# Minibinder design review: a Streptomyces ABM domain

The target is an ABM domain-containing protein from Streptomyces, or possibly one domain of it.

Target sequence: MAGGYALVVRFTLRDSSAALQFDDLVAQTIEGIRTEAGTLVYAVHTPVDEPLVRVFYELYADRDAFEVHEDQVHTQRFLAAREVLLSNVEVTFLNELEDLSKRPGTEQS

Starting minibinder, 94 residues: HMTPKQKKQFKKEIKEKVEMLKRIVDFLKGAVKDARERNAPKEEVDFVMLILNLVLSYVNMLIELIKDNPDAREYYEALLKFAAILQELIAMLQ

This is the structural model for those sequences.
């Protein structure tokens, strides 16, 4: 089935200071991301009991929209800078099963 | 006290971090040049400055980690050069 292109990223930060710096780096990036028409969801979470972890869920309209996001200056700067803050990163790429999903902001009847 | 295997693994890890930092420093040189040439808005300059300071802090941490390790001398010297470049880039944006 056709659907969006998505990923889940689990970031583990080196320590509490790196985690605060990472959040600041994300804060500097998110305003640019909010302007991206093809970026449908960009959700940033902490796991309930893991204060040094951040989990991102990202949904793009398609693979091209993901590539547009990756090519943004704000994204390239984020990708370069985060390397010095992380102890680990895990990425899972996903094909959205749109017929089995509910996207944020979708009206229900 | 590290074993010979542990010393080899540590040196490999430091080498990989230095290689990563070289790529990041090269990226930041370009970012600073671009921001200056375009007379970039304050928000963009502040973002580049944030990144420069994060990377410099990490470089300084690695310098302290290996400064007394004779087996890592070449990496120590590379890190000193990266720190100097980062400090110059920070000065160019201030």

The site is mostly helical, drawing on target residues from Gln21 to Thr29 and from Val73 to Leu85, plus Arg14 in a loop. The binder faces it with its first two helices. All structures here are modeled, and every binding effect is a prediction rather than a measurement.

Each round compares one mutation with the parent sequence, the best design so far. Only improvements carry forward.

## Round 1: F27W

Binder Phe27, in helix 1, rests against target Gln76, Arg77 and Ala80. F27W is predicted to weaken binding greatly. The variant has no reliable placement, perhaps because tryptophan's double ring is too bulky here.

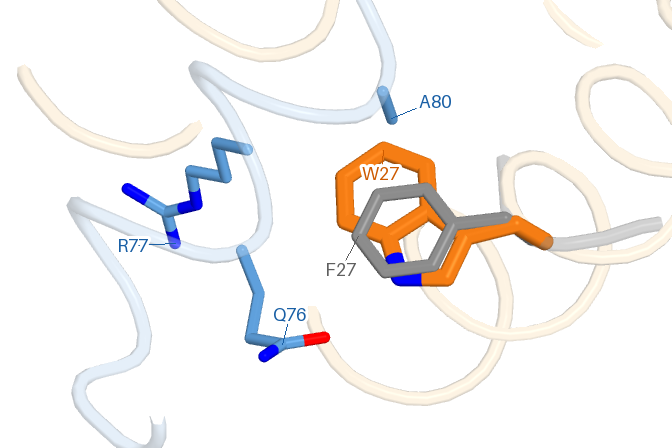
F27W beside target Gln76, Arg77 and Ala80, with the old side chain gray, the new one orange and target residues blue. Dashes in these pictures mark polar contacts in a single prediction; only those that persist from model to model count as bonds in the text.

## Round 2: E44Q

Binder Glu44, in helix 2, lies against target Arg77 and forms a salt bridge with it. Predicted binding after E44Q is much weaker. The complex becomes uncertain, probably because a neutral amide cannot keep the charge pairing.

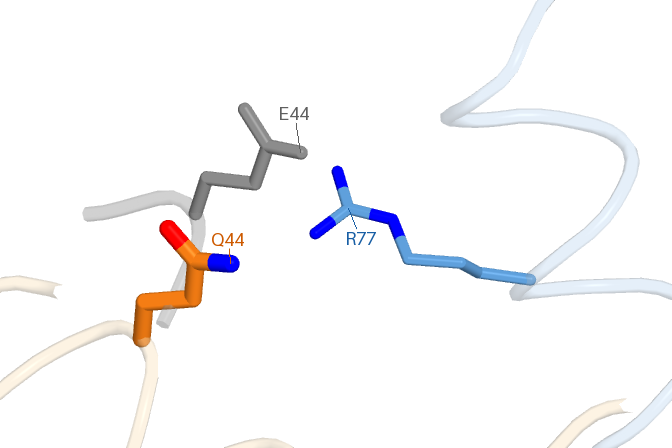
E44Q beside target Arg77.

## Round 3: A31R

Binder Ala31, in helix 1, just grazes target Arg77. Computed for A31R: far weaker binding to the target. No dependable arrangement emerges, and repulsion between the two arginines is a likely cause.

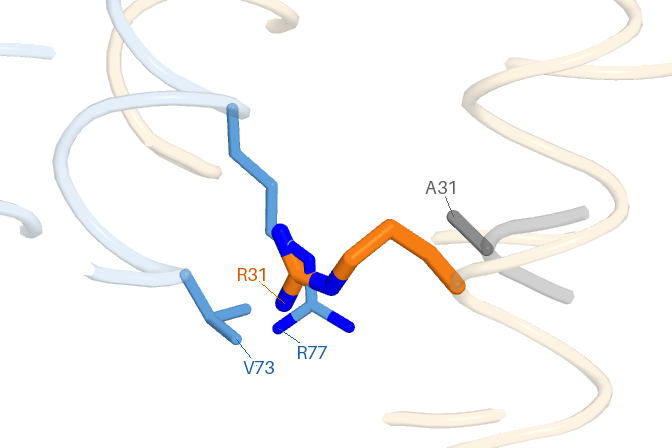
A31R overlaid on the parent's pose, with target Val73 and Arg77.

## Round 4: F47W

Binder Phe47, in helix 2, sits among target Leu25, Gln28, His74 and Arg77. F47W weakens predicted binding. The new contacts are uncertain, but tryptophan may be too large for this space.

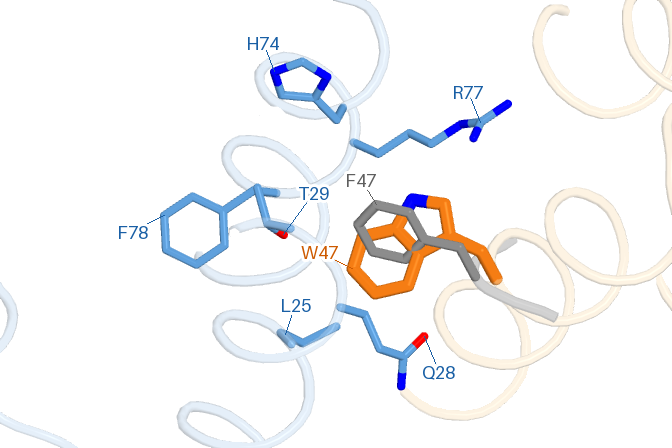
F47W among target Leu25, Gln28, Thr29, His74, Arg77 and Phe78.

## Round 5: L54K

Binder Leu54, in helix 2, touches target Gln21 and Leu85. Binding after L54K is expected to be much weaker. The binder no longer docks convincingly, plausibly because burying a charge against a hydrophobic side chain is costly.

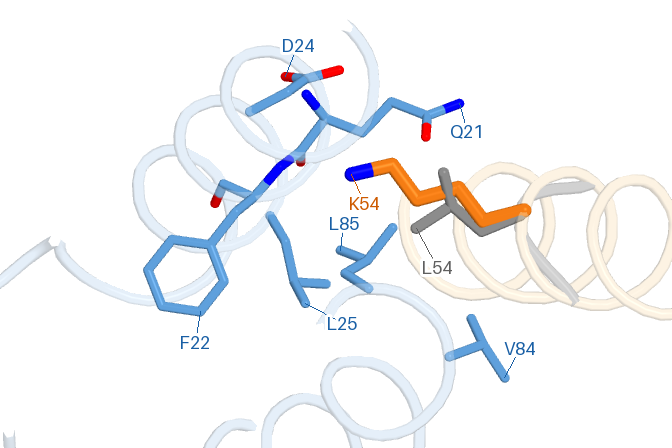
L54K overlaid on the parent's pose, near target Gln21, Val84 and Leu85.

## Round 6: E44D

E44D shortens the binder side chain that leans on target Arg77 and pairs with its charge. The computed result is tighter binding. Asp44 keeps the salt bridge without the packing, and binder Ile51 gains contact with target Leu25. The shorter acid may let helix 2 settle better. E44D joins the parent sequence.

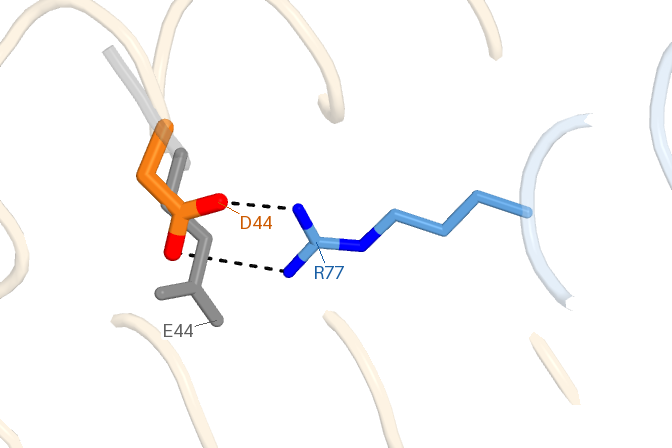
E44D beside target Arg77.

## Round 7: L54E

In the updated parent sequence, binder Leu54 rests on target Leu85. L54E sharply weakens modeled binding. The variant cannot be placed with confidence. Both charges fare poorly here, which suggests a need for a nonpolar side chain.

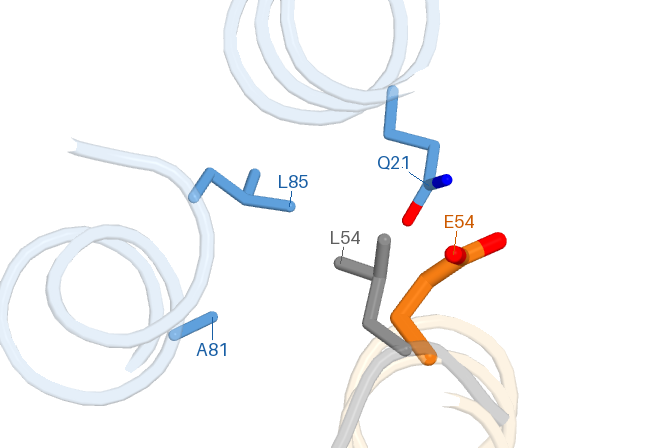
L54E with target Gln21, Ala81 and Leu85.

## Round 8: Y58E

Binder Tyr58, in helix 2, lies against target Arg14 and Val84. Predicted binding after Y58E is far weaker. The binding geometry is unresolved. Glutamate could in principle pair with the arginine, but apparently cannot replace the ring's packing.

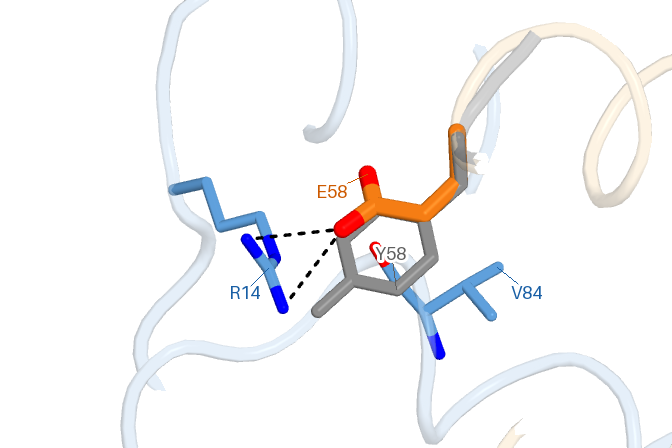
Y58E with target Arg14 and Val84.

## Round 9: V55Y

Binder Val55, in helix 2, only brushes target Val84. Computed for V55Y: much weaker binding. No trustworthy complex results, possibly because tyrosine needs more room than the gap between the proteins allows.

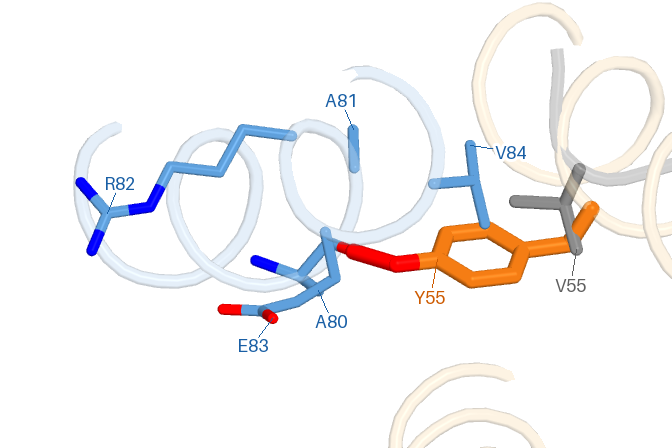
V55Y beside target Ala80 through Val84.

## Round 10: N60E

Binder Asn60, in helix 2, makes no consistent contact with the target. N60E has essentially no effect on predicted binding. Glu60 makes none either, which likely explains the tolerance. The parent sequence keeps Asn60.

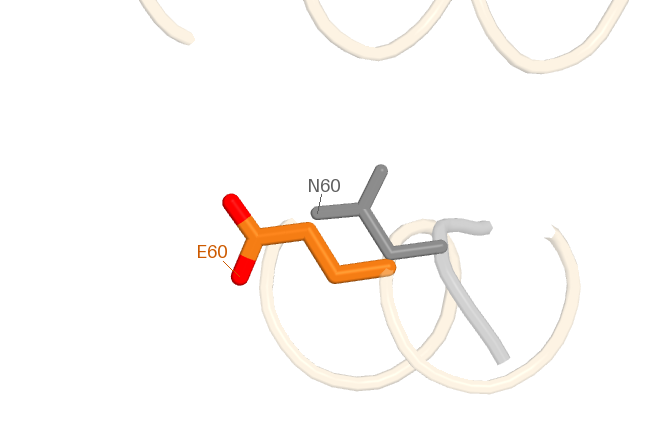
N60E, with no target residue near enough to draw.

## Round 11: Y58N

Y58N replaces the binder ring against target Arg14 and Val84 with a small amide. Modeled binding after this mutation is much weaker. Its contacts cannot be assigned reliably, though asparagine is probably too short to span both partners.

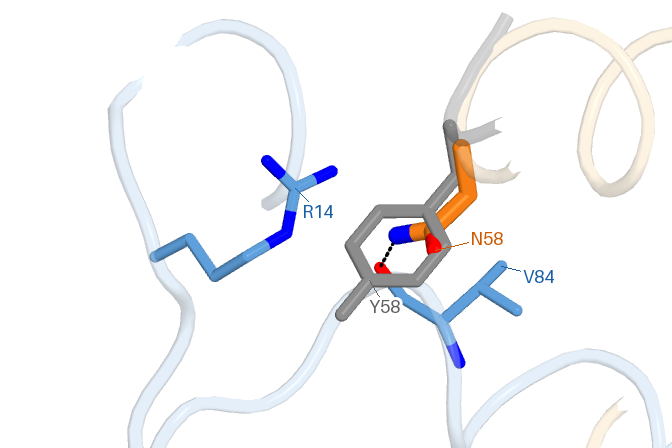
Y58N with target Arg14 and Val84.

## Round 12: L21Y

Binder Leu21, in helix 1, has only glancing contact with target Val84. The prediction for L21Y is far weaker binding. Docking becomes uncertain. So slight a contact explains little, and the ring may instead disturb the binder's own packing.

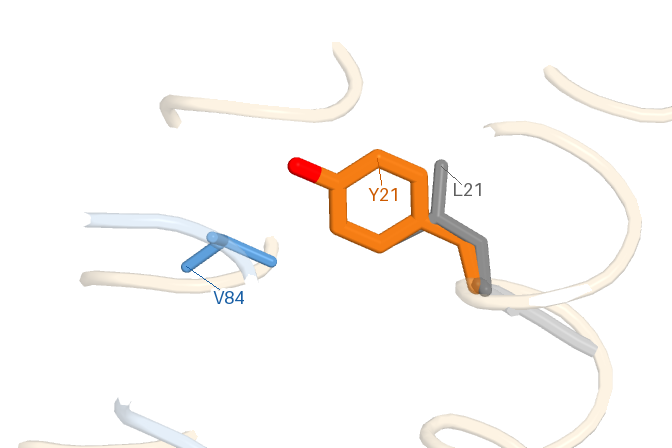
L21Y overlaid on the parent's pose, with target Val84.

## Round 13: Y58R

Y58R puts a positive charge where binder Tyr58 meets target Arg14 and Val84. It is predicted to weaken binding greatly. No clear binding mode appears. Repulsion may contribute, but loss of the aromatic ring is common to the glutamate, asparagine and arginine variants.

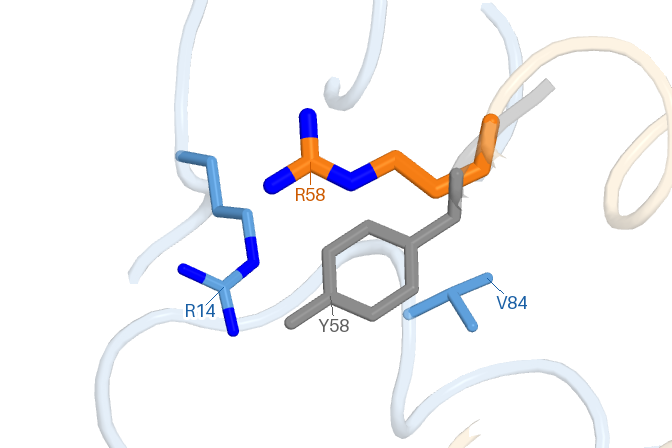
Y58R with target Arg14 and Val84.

## Round 14: R38W

Binder Arg38, in helix 1, starts near target Arg77 but has no persistent target contact in the current parent sequence. Computed binding after R38W is much weaker. Trp38 also lacks a steady partner, while binder Phe47 loses target Thr29 and His74, and binder Ile51 loses target Leu25. The effect seems indirect, perhaps a shift in how helix 2 sits.

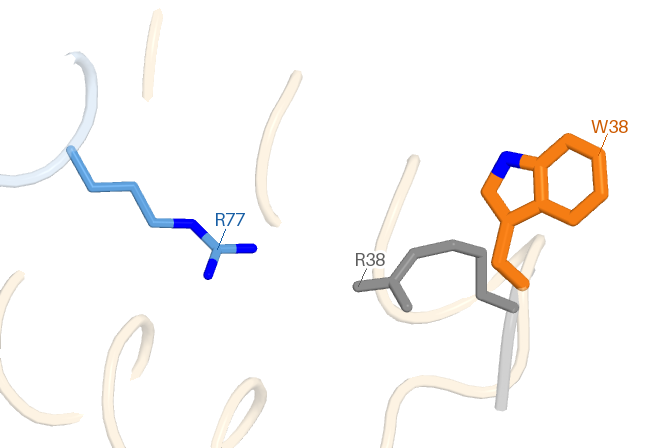
R38W with target Arg77.

## Round 15: F47Y

Binder Phe47 now contacts target Gln28, Thr29, His74 and Arg77. Computed for F47Y: far weaker binding to the target. Tyr47 touches target Leu25, Gln28 and Arg77, and hydrogen bonds to Thr29 and the His74 backbone. Binder Leu50 gains target Leu25, but binder Asp44 loses its salt bridge. The new hydrogen bonds may not repay that loss and the cost of burying a hydroxyl.

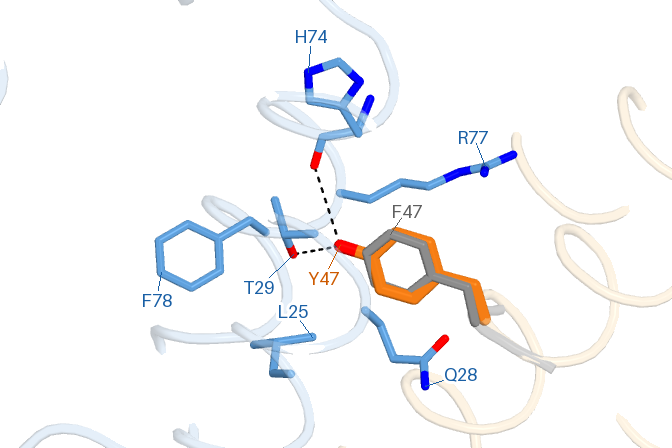
F47Y among target Leu25, Gln28, Thr29, His74, Arg77 and Phe78.

## Round 16: L21D

L21D places an acid where binder Leu21 skims target Val84. The mutation severely weakens predicted binding. The modeled complex is unreliable. Together with L21Y, this suggests that leucine's shape and nonpolar character support the binder's fold.

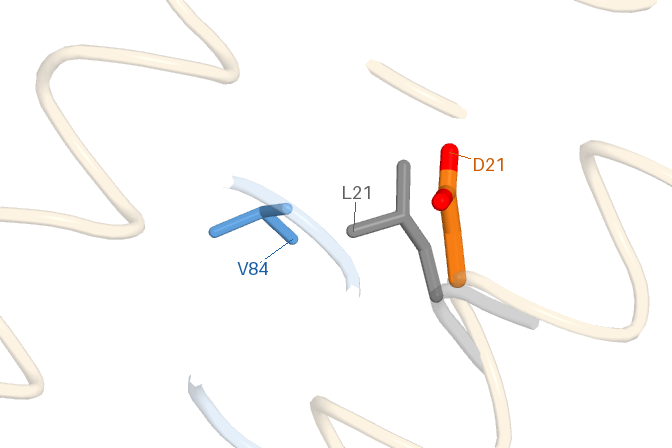
L21D overlaid on the parent's pose, with target Val84.

## Round 17: L50F

Binder Leu50, in helix 2, meets target Asp24 and Gln28. Predicted binding after L50F is stronger. Phe50 keeps both partners and adds target Leu25, which binder Ile51 gives up, while binder Leu54 gains target Val84. The broader ring probably covers this patch more fully. L50F joins E44D in the parent sequence.

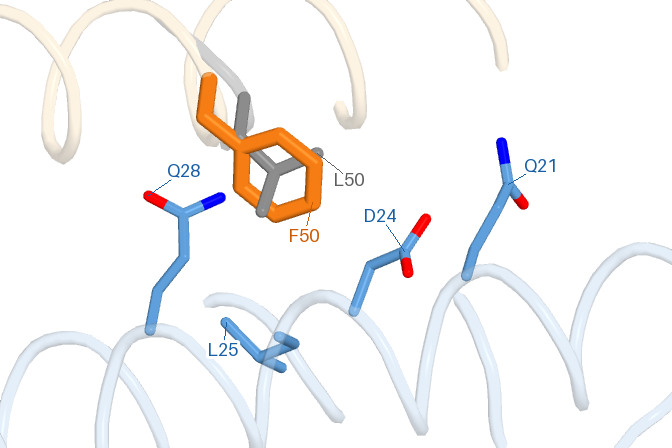
L50F with target Gln21, Asp24, Leu25 and Gln28.

## Round 18: A31E

Binder Ala31 has no regular target contact in this parent sequence. Computed for A31E: tighter binding to the target. Glu31 lies along target Arg77 and forms a salt bridge with it. The contrast with A31R, though made on an earlier parent, suggests that the sign of the charge matters. A31E is carried forward.

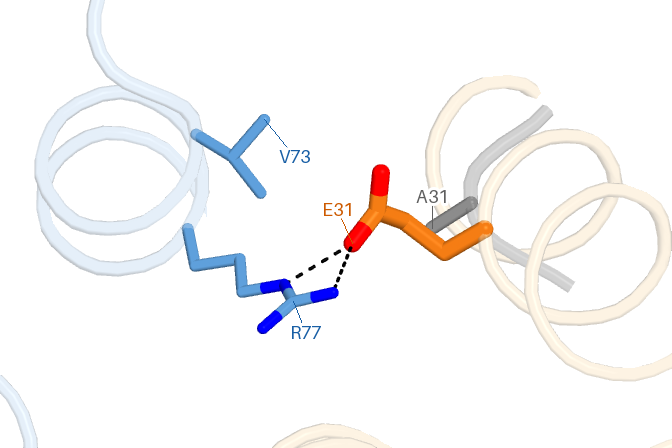
A31E with target Val73 and Arg77.

## Round 19: F27L

Binder Phe27 still covers target Gln76, Arg77 and Ala80. F27L is expected to weaken binding greatly. Leu27 only grazes Gln76 and Ala80, although binder Ile24 picks up contact with target Ala80. Leucine seems to underfill a space that tryptophan may overfill. Phe27 stays.

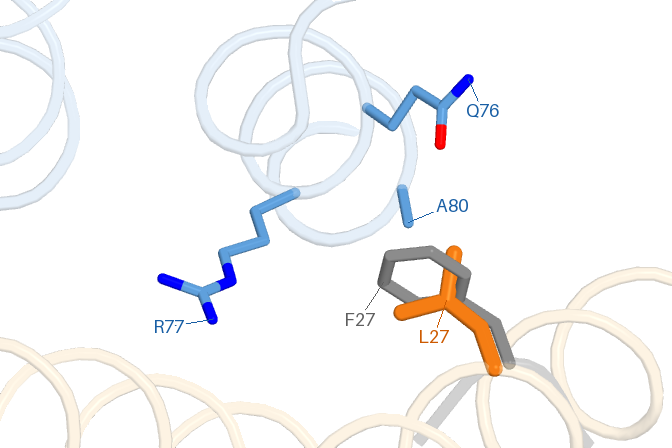
F27L beside target Gln76, Arg77 and Ala80.

## The design with A31E, E44D and L50F

The best design of the series carries these three mutations, and its predicted binding is far better than that of the start, with a confidently modeled interface.

Final sequence: HMTPKQKKQFKKEIKEKVEMLKRIVDFLKGEVKDARERNAPKEDVDFVMFILNLVLSYVNMLIELIKDNPDAREYYEALLKFAAILQELIAMLQ

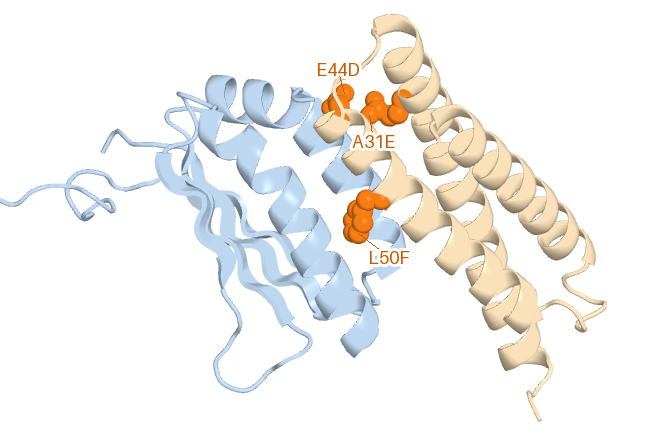
The final complex, with the target pale blue, the binder pale orange and the side chains changed by A31E, E44D and L50F as orange spheres.

## What this target wants

The predictions favor a binder that surrounds target Arg77 with acids and nonpolar packing. Binder Glu31 and Asp44 supply salt bridges from separate helices, while Phe27, Phe47 and Ile51 pack against the same arginine. At binder position 44 they prefer aspartate to glutamate and strongly disfavor neutral glutamine. Arginine at position 31 is also strongly disfavored.

Phenylalanine is the preferred side chain among those tried at binder positions 27, 47 and 50. Fit appears to matter more than bulk: it improves on leucine at 50, against target Asp24, Leu25 and Gln28, but tryptophan at 27 or 47, leucine at 27 and tyrosine at 47 all weaken predicted binding.

Around target Val84, Leu85 and Arg14, the models favor nonpolar Leu54 and aromatic Tyr58 on the binder, with its Met20 and Ile24 resting on target Glu83. They argue against either charge at 54, loss of the ring at 58 and a bulky ring at 55. They also favor keeping binder Leu21 and Arg38, where the replacements tried are costly despite little direct contact with the target.